# An antibody Fv against a DUF1801 domain-containing protein from Leeuwenhoekiella

Target sequence: MNTTEATNVSEYIAEFPEEVQEKMKLIRSLIKKAAPEATEGISYHMPAYKLNKKPLVYFGGFVNHIGFMPLR

Starting Fv, with each chain numbered sequentially: VH: EVQLVESGGGLVQPGGSLRLSCAASGFDIDDGAMHWVRQAPGKGLEWVASILPLIDLTSYADSVKGRFTISADTSKNTAYLQMNSLRAEDTAVYYCARDERHGENPNKDLEFKVYWGQGTLVTVSS VL: DIQMTQSPSSLSASVGDRVTITCRASQSIGNYLAWYQQKPGKAPKLLIYSASSLQSGVPSRFSGSRSGTDFTLTISSLQPEDFATYYCQQSYSSGLRLTFGQGTKVEIK

Modelled complex:
């Protein structure tokens, strides 16, 4: 499916196979736990998290794989 | 205010190498994407490469993939374009550009800002 | 890859004319389209983002619109300073990929 149509993280995750979705939900949960004040959204067609209006982390995946981009 | 200053252009023979720099001021390059866009003499704009420095995510046009490498040094607030195996068709003015995307949600804030440098000329000729 | 086809490649018009430039995407790209103006020897300048949103500081005679995969830049009353080349650019592609149209040169008669 085309992930670039997603307008929120739930829609983004839903475009992936079930086993990939489970890993992404875990990543999402871990980010929310580590940074509860961060705002969640889509930037550069990827799940994105901002704290104090500055980007904190992005994560994304391709059809068959997950990429997790570390925090700076 | 916001400035992008390209440097490193010049005359080089085919097969040679050059490294372009894009020094940014007035913003943190970790806050968005940086792009290289080139324009051959008398021709249109051609996207070359992009980087999202915060996560070191890179992308390249097919015409330069394997020959060019985009990178960033956040401690110097500078993006780079390493150009190897240069060809005559790489002759162009190379612009660096920056965007800030404050959300790509079509139902909310779609505002983004784009800034351009003045360009640096690369000439690949015998 | 997404192709962006601009038309016309060039046009000549008089001061005061209504000018229309079209950009067609090879597939749906939503509103992820920008319009740029470029004058000789200068960097491009953003006019329109998100298909129809006017950038701050750009005169209101410029407007953008979308119908499906067809995008239009309109100059309602051409001015002498509008002599330039205009480009559309899509940002719909994943992986930070961008595509420009080939450009439309506007010449003042």
């Amino acid at each position: 499916m085309n992930t670039t149509e997603a307008t929120n993280v739930s829609e983004y995750i839903a475009e992936f196979p079930e086993e990939v979705q489970e890993k992404m939900k875990l990543i999402r949960s871990l980010i929310k736990k580590a940074a509860p004040e961060a705002t969640e959204g889509i930037s550069y067609h990827m799940p994105a998290y901002k704290l104090n209006k500055k980007p904190l982390v992005y994560f994304g995946g391709f059809v068959n794989h997950i990429g997790f981009m570390p925090l700076r | 205010e916001v400035q992008l200053v390209e440097s490193g252009g010049g005359l080089v023979q085919p097969g040679g190498s050059l490294r372009l720099s894009c020094a940014a001021s007035g913003f943190d390059i970790d806050d968005g994407a940086m792009h290289w866009v080139r324009q051959a003499p008398g021709k249109g704009l051609e996207w070359v490469a992009s980087i999202l420095p915060l996560i070191d995510l890179t992308s390249y046009a097919d015409s330069v993939k394997g020959r060019f490498t985009i990178s960033a040094d956040t401690s110097k607030n500078t993006a780079y374009l390493q150009m190897n195996s240069l060809r005559a068709e790489d002759t162009a003015v190379y612009y660096c550009a920056r965007d800030e995307r404050h959300g790509e949600n079509p139902n909310k804030d779609l505002e983004f800002k784009v800034y351009w440098g003045q360009g640096t000329l690369v000439t690949v000729s015998s | 890859d997404i192709q962006m086809t601009q038309s016309p490649s060039s046009l000549s018009a008089s001061v005061g004319d209504r000018v229309t430039i079209t950009c067609r995407a090879s597939q749906s790209i939503g509103n992820y389209l920008a319009w740029y103006q470029q004058k000789p020897g200068k960097a491009p300048k953003l006019l329109i983002y998100s298909a129809s949103s006017l950038q701050s500081g750009v005169p209101s005679r410029f407007s953008g619109s979308r119908s499906g995969t067809d995008f239009t830049l309109t100059i309602s009353s051409l001015q002498p300073e509008d002599f330039a080349t205009y480009y559309c650019q899509q940002s719909y592609s994943s992986g930070l990929r961008l595509t420009f149209g080939q450009g439309t040169k506007v010449e003042i008669k």

All structures and binding outcomes here were computed, not measured.

## CDR-H3 and CDR-H2 near target Y44 and Y58

The first mutant, E to V at VH position 104, seemed to diminish predicted affinity. The glutamate had rested against target S43 and Y44 and hydrogen-bonded to the backbone of Y44 and H45. Valine's side chain cannot form such bonds, a possible cause, though the mutant could not be placed reliably.

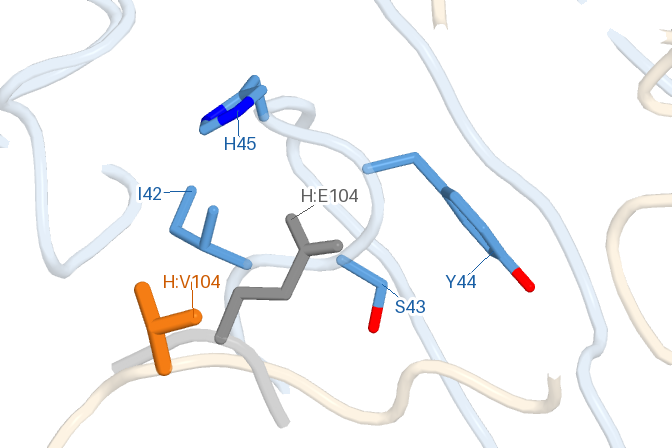
E to V at VH position 104 near target S43, Y44 and H45, with the old side chain gray, the new one orange and target residues blue. Each close-up shows one of several predicted models, with close polar atoms joined by dashes; the text goes by what most predictions agree on, which may be fewer bonds.

L to F at VH position 52 was expected to weaken the complex greatly. The leucine had nestled against target Y44 and Y58. The mutant's pose was uncertain, but a rigid ring may have been too bulky there.

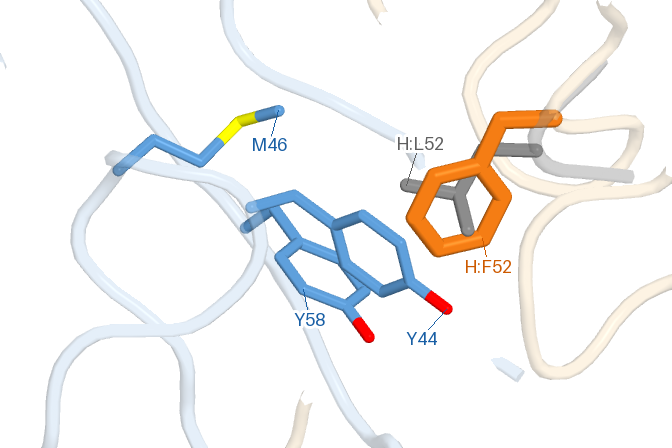
L to F at VH position 52, with target Y44, M46 and Y58.

Combining L to E at VH position 52 with L to G at VH position 57 sharply reduced modelled binding. The leucines had covered target Y44 and Y58, and M46, respectively. No trustworthy pose emerged, but adding a charge and removing a side chain plausibly spoiled this hydrophobic patch.

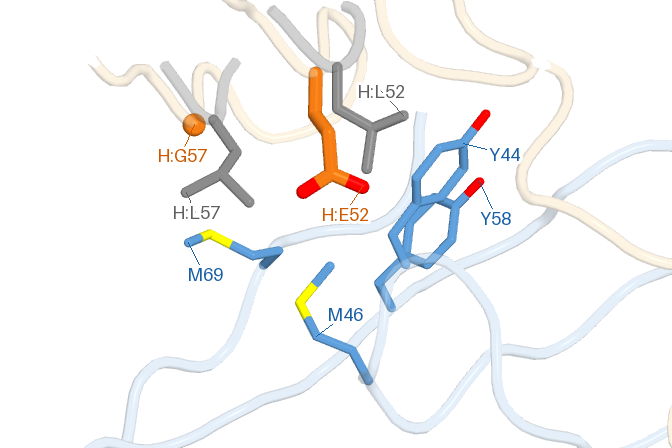
L to E at VH position 52 and L to G at VH position 57, laid onto the parent's pose, with target Y44, M46, Y58 and M69.

The mutant with L to F at VH position 54 was predicted to bind more tightly and became the parent. Phenylalanine kept leucine's contacts with target P55, L56, Y58 and R72, perhaps covering them more fully. The pose also shifted: VH D28 gained a salt bridge to target K54, VH D31 leaned against that lysine, and the VH R101 backbone hydrogen-bonded to target S43.

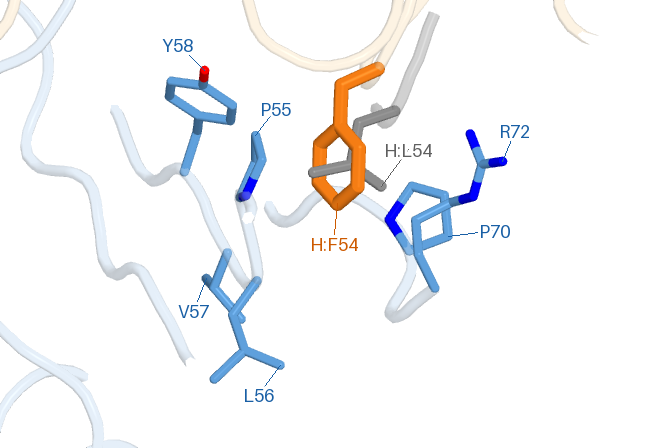
L to F at VH position 54, with target P55, L56, Y58 and R72.

## Polar and aromatic contacts of CDR-H1, CDR-H3 and CDR-L3

D to N at VH position 99 with Y to R at VL position 92 gave a far weaker predicted binder. The aspartate had hydrogen-bonded to target Y44, which asparagine only grazed. Arginine stayed near target T4, E5 and H45 but lacked the tyrosine's hydrogen bonds to N2 and H45. Either loss could have been responsible.

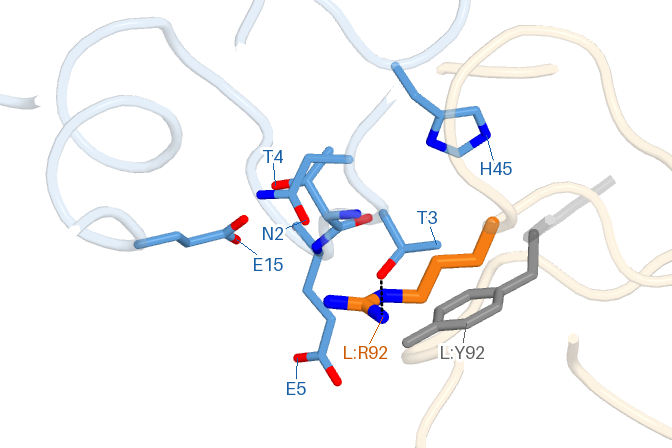
Y to R at VL position 92, with target N2, T4, E5 and H45.

D to Q at VH position 30 with H to Y at VH position 102 seemed to diminish predicted affinity severely. Neutral glutamine gave up the salt bridge to target R72. Tyrosine kept histidine's contact with target K50 but lost G41 and the hydrogen bond to S43. The bridge from VH D28 to target K54 also disappeared, so the cost may have been spread over several sites.

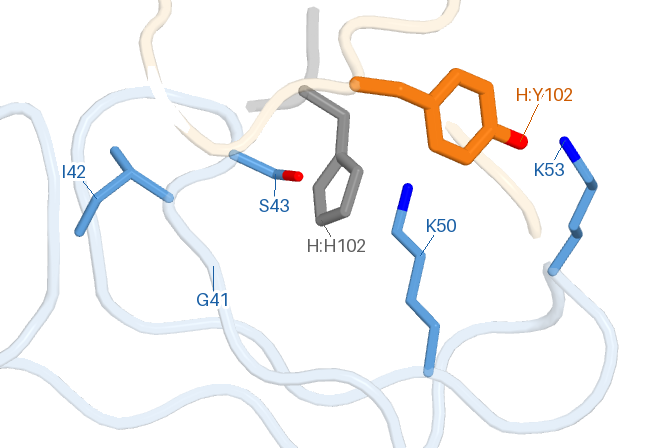
H to Y at VH position 102, with target G41, S43 and K50.

E to F at VH position 104 with Y to P at VL position 92 was expected to weaken the complex greatly. In this parent the glutamate hydrogen-bonded to target T39, while the tyrosine engaged target N2, T4, E5 and H45. Neither new side chain could supply hydrogen bonds, a plausible cause that the unreliable pose left unconfirmed.

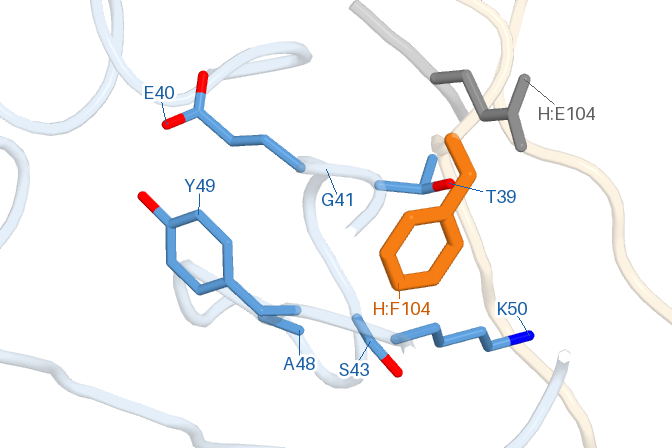
E to F at VH position 104, with target T39, E40, G41 and K50.

R to E at VH position 101 with H to F at VH position 102 improved modelled binding, and both were carried forward. Glutamate preserved arginine's contacts with target S43 and Y44 and added a hydrogen bond to the Y44 backbone. Phenylalanine lost histidine's bond to S43 but spread across target T39, E40, G41, A48 and K50, suggesting that this strand surface suited a nonpolar ring. Neither mutation was tested alone.

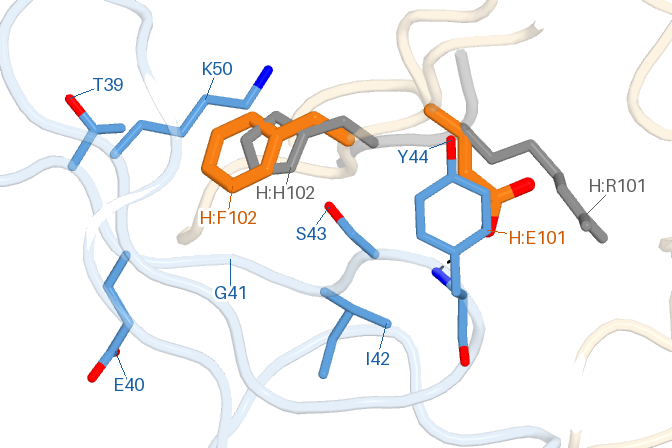
R to E at VH position 101 and H to F at VH position 102, with target T39, E40, G41, S43, Y44 and K50.

## The margins of the interface

The mutant with G to F at VH position 32 was predicted to bind less tightly than the parent. Both residues merely brushed target Y44, but hydrogen bonds from VH D99 and E101 to that tyrosine were lost. The added bulk may have disturbed the neighbouring loop, outweighing a new salt bridge from VH E100 to target K50.

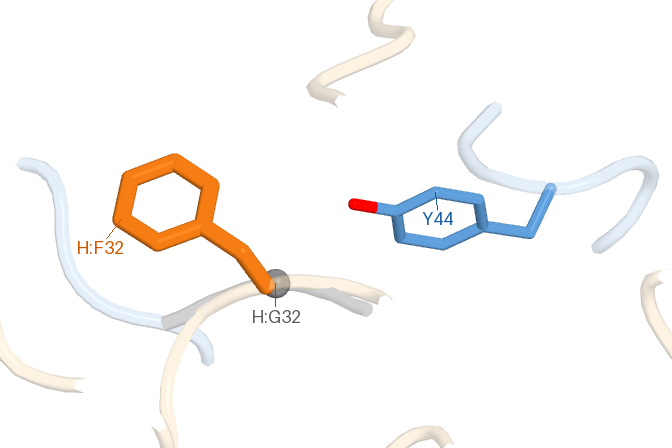
G to F at VH position 32, with target Y44.

G to Q at VH position 103 with D to E at VH position 109 gave a stronger predicted binder, the new parent. Glutamine kept glycine's backbone hydrogen bond to target I42, and neither residue at 109 held a lasting contact. VH N105 even let go of target N8 and E40, so the contacts did not explain the gain.

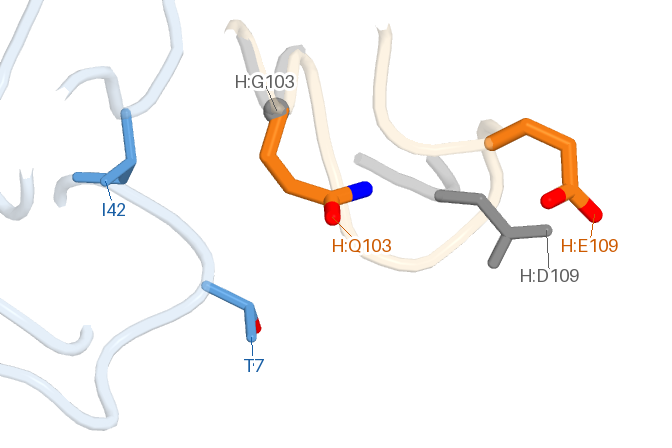
G to Q at VH position 103 and D to E at VH position 109, with target T7 and I42.

F to Y at VH position 112 seemed to lower predicted affinity. Neither ring engaged the target consistently. VH N105 regained its contacts, while VL Y32 lost a hydrogen bond to the target T4 backbone. Any effect of the added hydroxyl was presumably indirect.

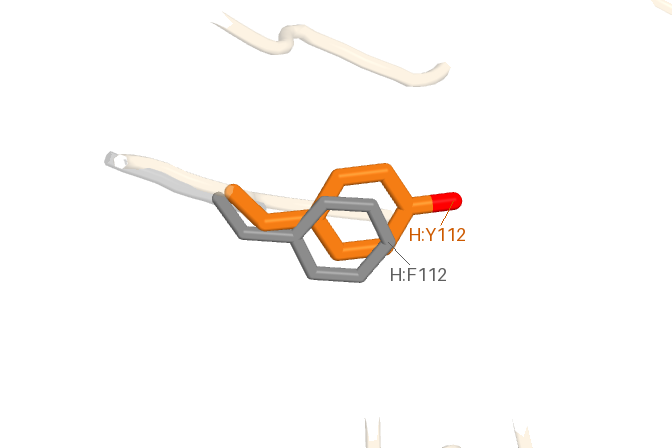
F to Y at VH position 112, with no target residue close enough to draw.

D to G at VH position 56 together with F to Y at VH position 112 was expected to weaken the complex. Neither position made stable target contacts before or after, and VL Y32 again lost its bond to target T4. The result resembled that of the tyrosine alone.

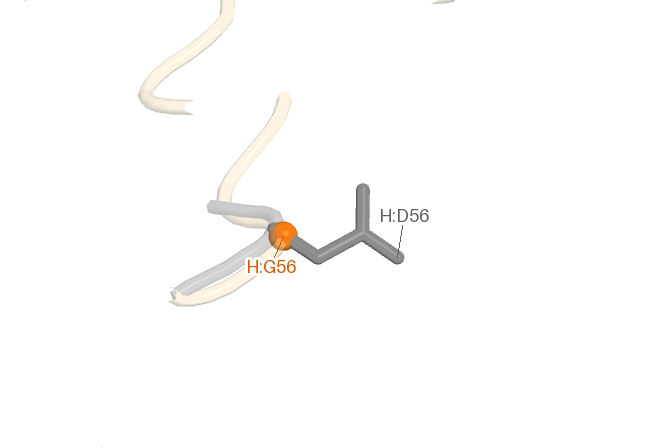
D to G at VH position 56, with no target residue close enough to draw.

## Positions across the VH loops

D to V at VH position 31 with D to I at VH position 99 sharply reduced modelled binding. Valine still touched target P55 and gained a backbone hydrogen bond to Y58, but the salt bridges to target K54 from both VH D31 and D28 vanished. Isoleucine retained only the backbone bond to target Y44. Losing these carboxylate interactions probably outweighed a new bridge from VH E111 to target K50.

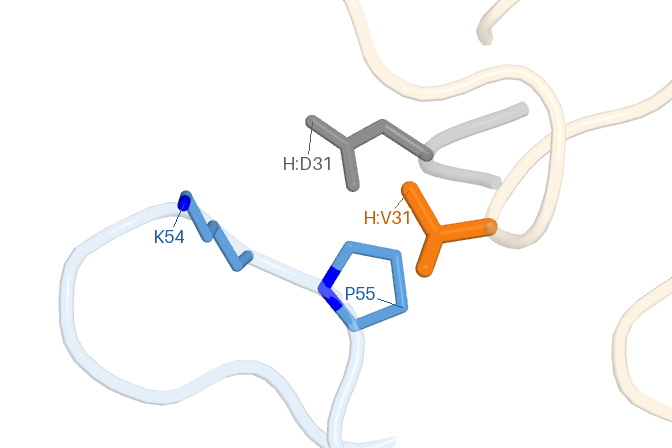
D to V at VH position 31, with target K54 and P55.

The mutant with only D to G at VH position 56 was predicted to bind about as tightly as the parent, which was retained. Neither residue had a persistent target contact. VL Y32 lost its bond to target T4 here too, so that loss alone could not explain the results with tyrosine at VH position 112.

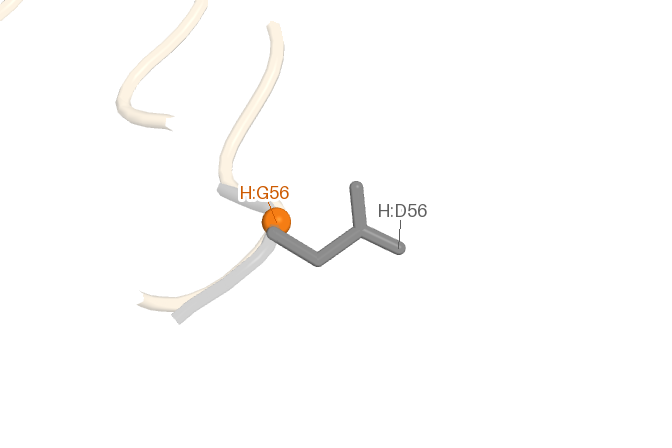
D to G at VH position 56, with no target residue close enough to draw.

D to S at VH position 99 with F to I at VH position 102 gave a much weaker predicted binder. Serine scarcely reached target Y44, losing aspartate's hydrogen bonds, and isoleucine held none of the ring's contacts from target T39 to K50. Both side chains may have been too small.

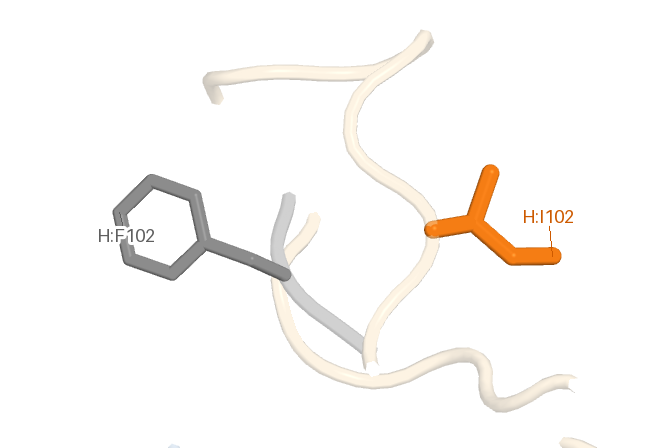
F to I at VH position 102, with the parent laid onto the mutant's pose and no target residue close enough to draw.

P to D at VH position 106 seemed to leave predicted affinity intact and was not kept. Aspartate largely gave up proline's contact with target N8, but VH N105 picked up N8 and the V9 backbone, perhaps compensating.

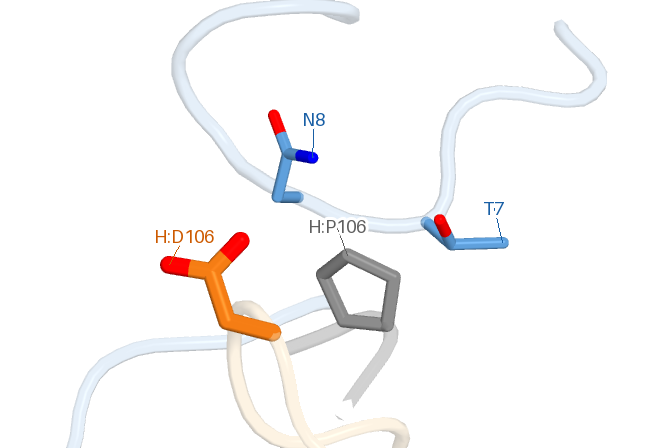
P to D at VH position 106, with target T7 and N8.

## The whole interface

The best design carried five VH mutations: L to F at position 54, R to E at 101, H to F at 102, G to Q at 103 and D to E at 109. It was predicted to bind far better than the start, with moderate confidence in the modelled interface.

Final sequence: VH: EVQLVESGGGLVQPGGSLRLSCAASGFDIDDGAMHWVRQAPGKGLEWVASILPFIDLTSYADSVKGRFTISADTSKNTAYLQMNSLRAEDTAVYYCARDEEFQENPNKELEFKVYWGQGTLVTVSS VL: DIQMTQSPSSLSASVGDRVTITCRASQSIGNYLAWYQQKPGKAPKLLIYSASSLQSGVPSRFSGSRSGTDFTLTISSLQPEDFATYYCQQSYSSGLRLTFGQGTKVEIK

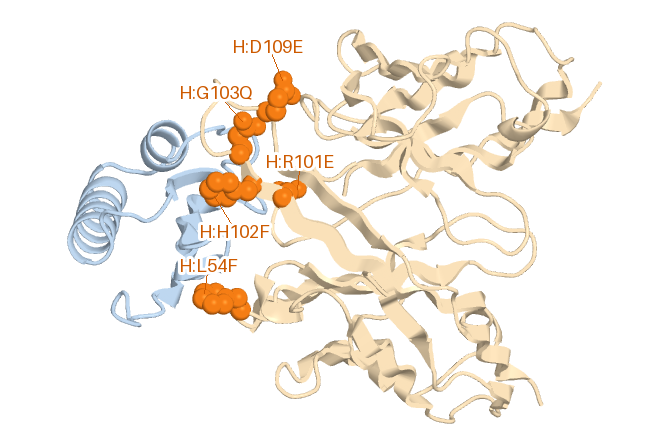
The final complex, with the target pale blue, the binder pale orange and side chains that differ from the start as orange spheres.

The predictions favored a binder built around target Y44, with hydrogen bonds from acidic VH D99 and E101 and nonpolar contacts from VH A33, VH L52 and VL L96. The target surface spanning M46, P55, L56 and Y58 suited hydrophobic side chains: leucine at VH 52, phenylalanine at VH 54 and isoleucine at VH 55. The favored designs also laid VH F102 over the strands around target G41 and A48, paired VH D28 and D31 with target K54, and set VL Y92 against target T4 and E5.

The predictions disfavored phenylalanine at VH 32 or 52, valine at VH 104 and tyrosine at VH 112. Every mutant that replaced VH D30, D31 or D99, or VL Y92, also fared poorly, although each carried a second mutation that may have shared the blame.